# Side-chain substitutions in a minibinder against Endonuclease III

The target is Endonuclease III: MTLAEREELFRRFQEKSPSPQTELEFSSPYTLLVAVVLSAQATDVGVNKATGPLFAVADTPAKIVALGEEKVRDYIKTIGLYRNKAKNVIALSRILLEKHGGEIPRDREALEALPGVGRKTANVVLNVAFGEETMAVDTHIFRLSNRLGLAPGKTPLEVELKLLKRIPKPYMRDAHHWLILHGRYICKARKPDCPRCFVSDLCKFKAKTTAEAAPAPKTKSKAKAKPKARAKSKAKTASKA

The starting minibinder is: MSDFAEFFEENREELERLFRRLERAYRRLRREDSEEAEEELVEALSEFSSFGFDPSFNPKELLELYEEYREKYGQ

All structures and binding outcomes here are computed predictions, not laboratory measurements.

## Trial 1: F7N/E38L

Binder Phe7, in helix 1, rests against target Lys154. Binder Glu38, in helix 3, touches target Leu81, forms a salt bridge with Arg83 and hydrogen-bonds to the backbone of Tyr82, Arg83 and Asn84.

The pair is predicted to be strongly deleterious, so the starting design remains the incumbent. No reliable binding arrangement emerges. Leucine cannot make glutamate's polar bonds, a likely cause, although F7N may contribute.

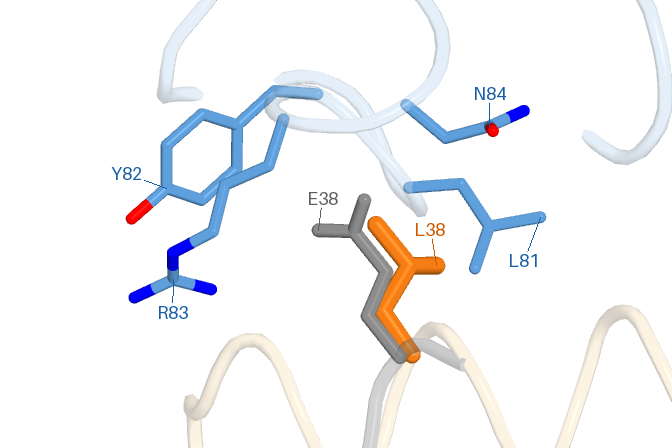
E38L overlaid on the incumbent's pose near target Leu81 to Asn84, with the old side chain gray, the new one orange and target residues blue. The close-ups each come from a single predicted structure, whose polar contacts are dashed; the text goes by what most predictions agree on, which may be fewer bonds.

## Trial 2: D33L/D54E/N58H

These binder positions lie in loops. Asp33 bonds to target Tyr82 and Arg83, Asp54 to the backbone of target Lys120, and Asn58 touches target Gln41.

The variant comes out far behind in the prediction. Leu33 only grazes Arg83, and binder Ser56 loses its backbone bond to Gln41. Glu54 bonds to the target backbone at Arg119 and Lys120, and His58 at Gln41, but these contacts apparently cannot offset the losses.

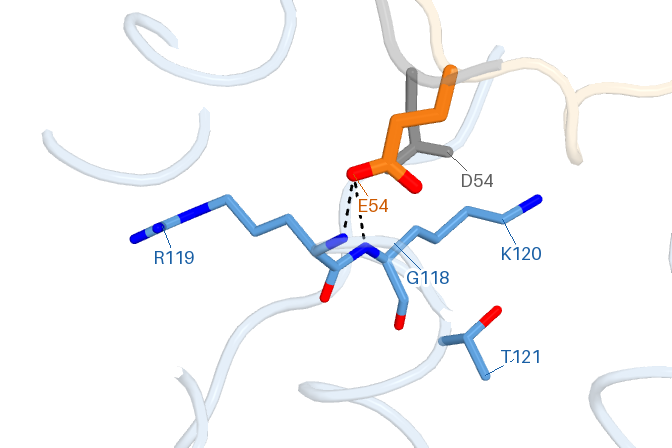
D54E beside target Gly118, Arg119, Lys120 and Thr121.

## Trial 3: R27E/E38R/E61I

Binder Arg27, in helix 2, has no lasting target contact. Glu38 pairs with target Arg83, and Glu61, in helix 4, hydrogen-bonds to target Thr139.

This is a much poorer predicted binder, with no dependable placement on the target. Arg38 would face another positive charge and Ile61 has no polar side chain to offer Thr139, so either could be responsible.

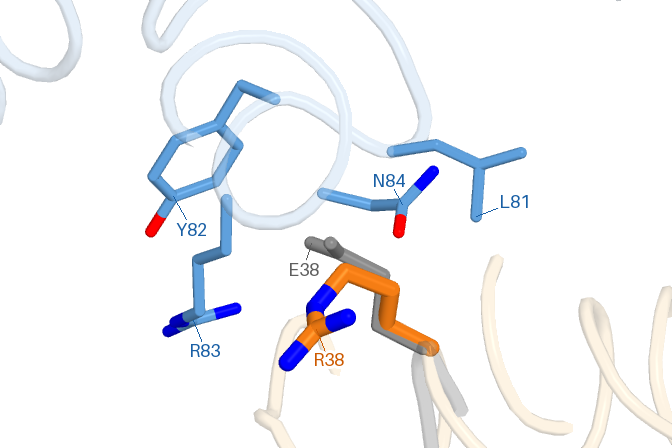
E38R superimposed on the incumbent's pose, with target Leu81 to Asn84.

## Trial 4: R30V/L41F/N58H

In the binder, Arg30 of helix 2 has no regular target partner, Leu41 of helix 3 meets target Leu81, and Asn58 lies against target Gln41.

The prediction puts this combination far behind. The binder sits differently, with Phe41 still on Leu81 but His58 disengaged. The bulkier ring may force the shift, though N58H, shared with trial 2, is also suspect.

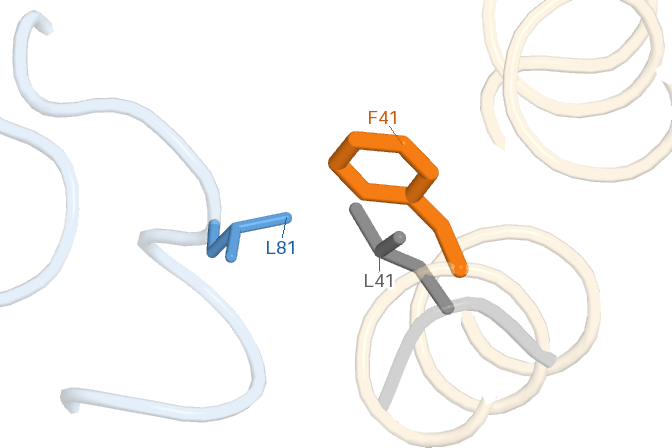
L41F next to target Leu81.

## Trial 5: F51G/S56N/E61D

Binder Phe51, in helix 3, brushes target Thr155. Loop residue Ser56 touches target Ala40 and pairs backbone to backbone with Gln41, while binder Glu61 bonds to target Thr139.

The set is predicted to be deleterious. Asn56 bonds to the backbone of target Gly116 instead, binder Pro55 also loses its bond to Gln41, and Asp61 merely touches Thr139. A loosened hold on Gln41 is a plausible cause, and glycine may also destabilize the helix.

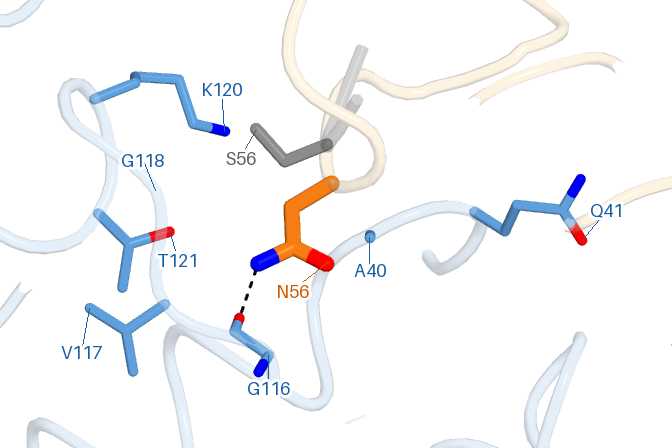
S56N among target residues including Ala40, Gln41 and Gly116.

## Trial 6: E35Y/E38Y

Both glutamates of binder helix 3 lie against target Arg83, with Glu38 also bonding to the surrounding backbone.

The double tyrosine variant is a far poorer predicted binder, and its position on the target is uncertain. Tyrosine can hydrogen-bond, but its large neutral ring is probably a poor replacement for a carboxylate beside arginine.

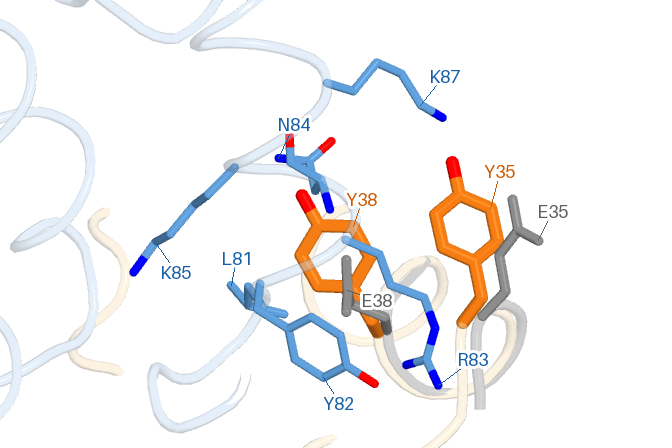
E38Y and E35Y overlaid on the incumbent's pose, near target Leu81 to Lys85 and Lys87.

## Trial 7: S34D/K60N

Binder Ser34, in a loop, skims target Arg83, while Lys60 in helix 4 makes no persistent contact.

The substitutions are predicted to be neutral and are not kept. Asp34 still only skims Arg83, and Asn60 finds no steady partner. Adding a negative charge near arginine seems to achieve little without the geometry for a salt bridge.

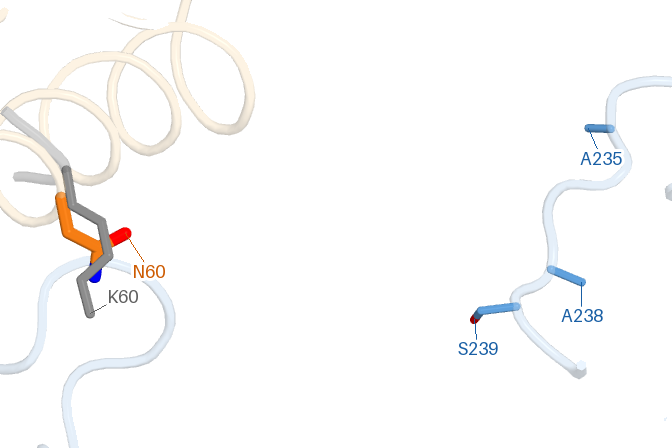
K60N with target Ala235, Ala238 and Ser239.

## Trial 8: Y26F/P59I/E64A

Binder Tyr26, in helix 2, does not consistently reach the target. In helix 4, Pro59 rests on target Gln41, and Glu64 grazes target Ala189 and Arg190.

The variant comes out about level in the prediction, leaving the incumbent in place. The backbones of binder Ile59 and Phe57 gain bonds to Gln41 as Ser56 loses its own. Binder Glu61 trades its Thr139 bond for a salt bridge with target Arg143. Gains and losses may simply cancel.

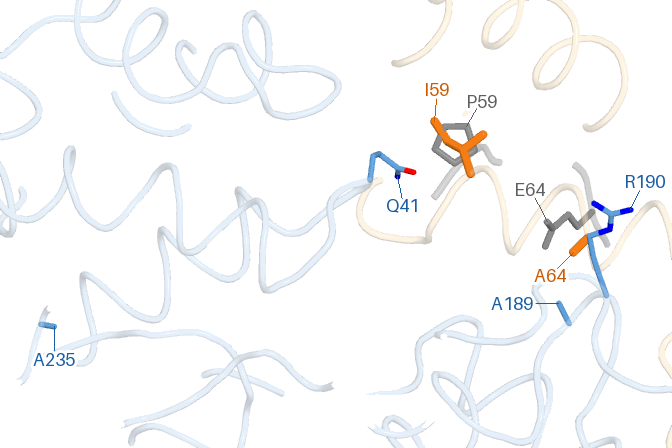
E64A and P59I with target Gln41, Ala189 and Arg190.

## Trial 9: D3A/F4Y/E61D

In binder helix 1, Asp3 lies against target Gly153 and Lys154, and Phe4 against target Phe142. Binder Glu61 hydrogen-bonds to target Thr139.

This is a better predicted binder and becomes the incumbent. Ala3 settles against target Pro152 and Gly153, while Tyr4 keeps Phe142 and reaches target Asn146. The shorter Asp61 touches Thr139 and bonds to target His140. Tyrosine plausibly suits a partly aromatic, partly polar patch, but no substitution is isolated, and E61D also appeared in the rejected trial 5.

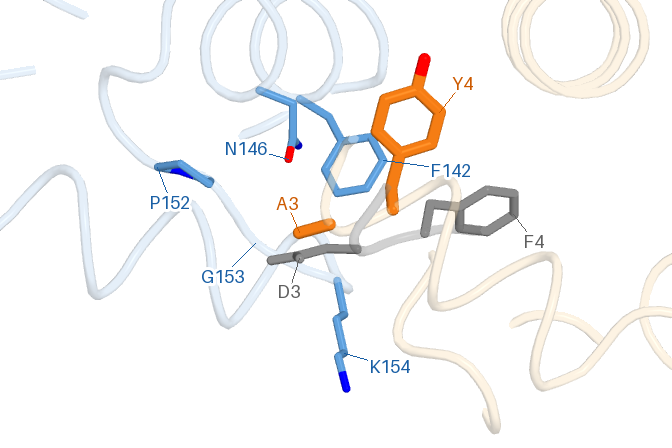
D3A and F4Y beside target Phe142, Asn146 and Pro152 to Lys154.

## Trial 10: F57H/P59V/D61N

Binder loop residue Phe57 nestles among target Lys120, Asp138, Thr139 and Pro156. Binder Pro59 touches target Gln41, and Asp61 bonds to target His140.

The trio comes out behind in the prediction. His57 bonds to the backbone of target Val137 but leaves Lys120 and Pro156. The Val59 backbone bonds to Gln41, and Asn61 to Thr139 and His140. The added hydrogen bonds may not repay the lost packing, since polar groups must shed water to form them.

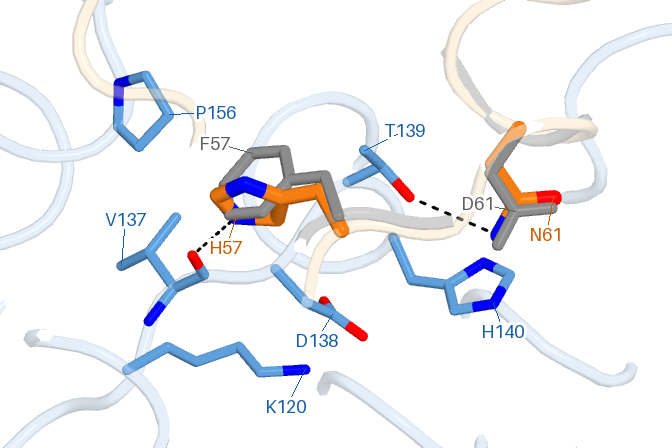
F57H and D61N with target Lys120, Val137 to His140 and Pro156.

## Trial 11: E38M/F53M/P55K

Binder Glu38 holds the target loop around Arg83. In the binder loop after helix 3, Phe53 contacts target Phe142 and Pro156, and the Pro55 backbone bonds to target Gln41.

These changes are predicted to be highly deleterious, and no convincing complex forms. Losing the Glu38 carboxylate is again a likely reason, though removing an aromatic ring and a rigid proline could also matter.

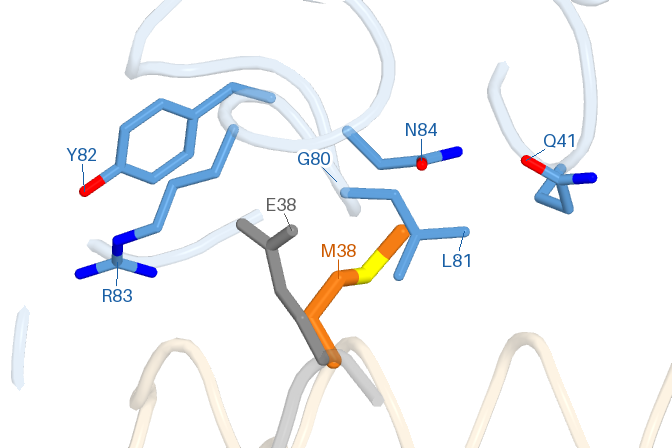
E38M placed on the incumbent's pose, with target Gln41 and Gly80 to Asn84.

## Trial 12: F51Y/F57Y/K72Q

Binder Phe57 sits against target Lys120, Asp138, Thr139 and Pro156. Binder Phe51 only brushes target Thr155, as Lys72 in helix 4 does target Phe205 and Ala207.

The variant comes out ahead in the prediction, and all three substitutions are carried forward. Tyr57 keeps the ring's contacts and adds a hydrogen bond to the backbone of target Val137. Tyr51 stays peripheral, and Gln72 has no stable contact. Tyr57 may be the main contributor, gaining the bond His57 made without giving up packing, but it is not tested alone.

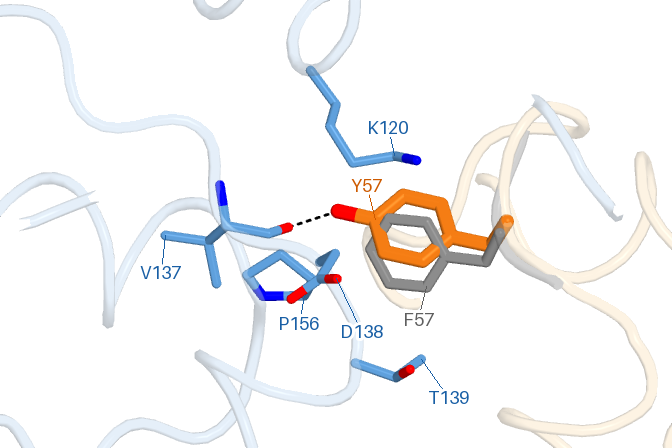
F57Y among target Lys120, Val137, Asp138, Thr139 and Pro156.

## Trial 13: L15F/L29Y

Both leucines belong to binder helix 2. Leu15 has no sustained target contact, while Leu29 leans on target Leu81.

The pair is predicted to be beneficial and joins the incumbent. Tyr29 stays against Leu81 and hydrogen-bonds to its backbone. Binder Val42 and Leu45 regain contacts, lost in trial 12, with target Leu81 and Gln41 respectively. The new bond may steady this region, while any effect of Phe15 is probably indirect, through the binder's fold.

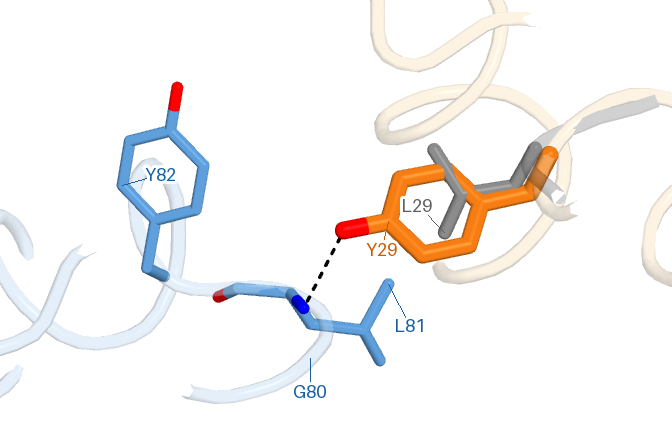
L29Y beside target Gly80, Leu81 and Tyr82.

## Trial 14: A3E/P55H

Binder Ala3 lies against target Gly153 and Lys154, and the backbone of binder Pro55 bonds to target Gln41.

The result is a much poorer predicted binder that cannot be placed reliably. Glutamate may crowd a site that accommodates the shorter alanine and aspartate, or the loop may need proline's rigidity to present its backbone to Gln41.

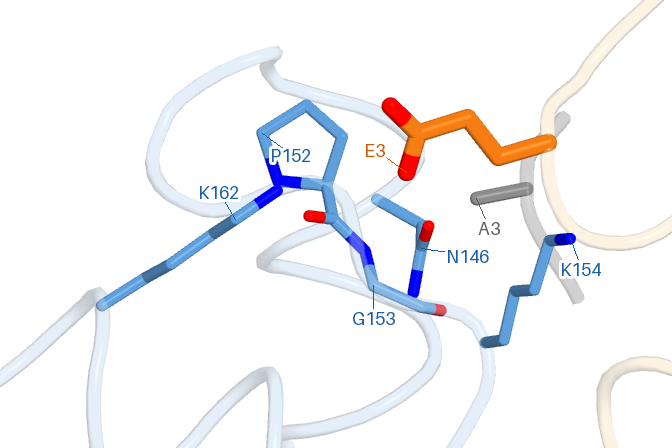
A3E overlaid on the incumbent's pose, near target Asn146, Pro152 to Lys154 and Lys162.

## Trial 15: E6K/S34M/E68R

Binder Glu6, in helix 1, lightly touches target Lys154, as Ser34 does target Arg83. Glu68, in binder helix 4, forms a salt bridge with target Arg147.

In the prediction, this variant falls behind. Lys6 has no steady partner, Met34 remains marginal, and Arg68 lies against target Ala189 and Arg190. Exchanging a salt bridge for positive charge near target arginines probably contributes to the decline.

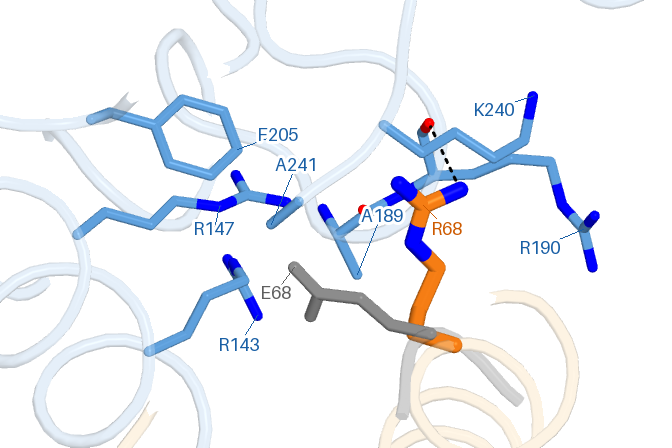
E68R with target residues including Arg143, Arg147, Ala189 and Arg190.

## Trial 16: L45S/G52L

Binder Leu45, in helix 3, presses on target Gln41, and Gly52, in the following loop, grazes target Pro156.

The pair is predicted to be severely deleterious. With no trustworthy complex, contacts cannot explain why. Serine would remove nonpolar bulk, and leucine may resist a backbone turn that glycine permits.

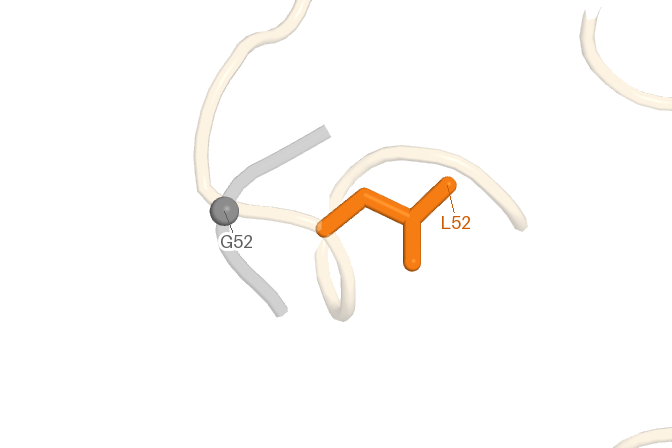
G52L, with no target residue near enough to be drawn.

## Trial 17: E6R/F7N/E64R

Binder Phe7 rests on target Lys154 and Thr155. Binder Glu6 skims Lys154, and Glu64 skims target Ala189 and Arg190.

This is a poorer predicted binder, so the incumbent stands. Asn7 bonds to the Lys154 backbone but leaves Thr155, Arg6 has no lasting contact, and Arg64 approaches the like-charged Arg190. Repulsion and reduced packing are plausible causes. A complex still forms with F7N, hinting that E38L was the greater problem in trial 1.

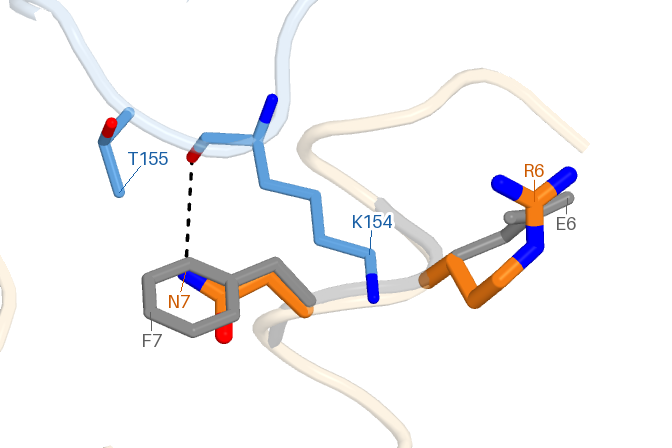
F7N and E6R beside target Lys154 and Thr155.

## The resulting design and what the target favors

The best design carries D3A/F4Y/L15F/L29Y/F51Y/F57Y/E61D/K72Q. It is a far better predicted binder than the start, with a confidently modelled interface.

Its sequence is: MSAYAEFFEENREEFERLFRRLERAYRRYRREDSEEAEEELVEALSEFSSYGFDPSYNPKDLLELYEEYREQYGQ

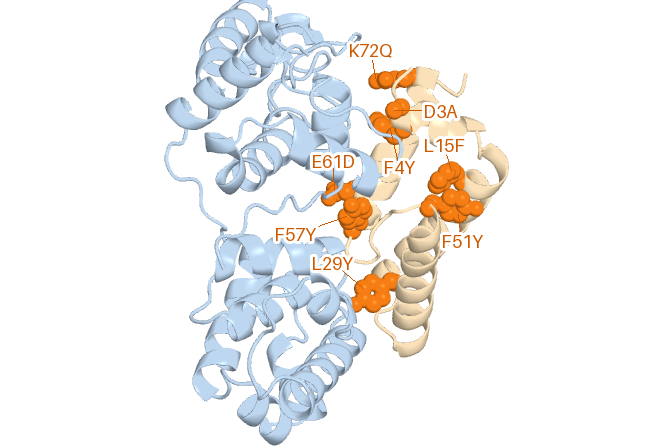
The final complex, with the target pale blue, the binder pale orange and side chains that differ from the start as orange spheres.

The predictions favor acidic binder residues facing the target's basic ones: Asp33 and Glu38 at Arg83, Glu10 at Lys154, and Glu68 at Arg147. The case is strongest for Glu38, since every variant replacing it falls far behind, although always with other substitutions present.

They also favor designs with aromatic rings that preserve packing while reaching polar groups. Binder Tyr29 and Tyr57 bond to the target backbone at Leu81 and Val137, and binder Tyr4 spans target Phe142 and Asn146. Binder Phe7, Leu41, Val42, Leu45 and Phe53 supply nonpolar contact, Asp61 bonds to target His140, and the backbone of binder Pro55 and Ser56 holds target Gln41.

The changes to avoid, on these predictions, are adding positive charge near the target's arginines, trading aromatic packing for smaller polar side chains, and disturbing the binder loop at Gly52, Pro55 or Ser56.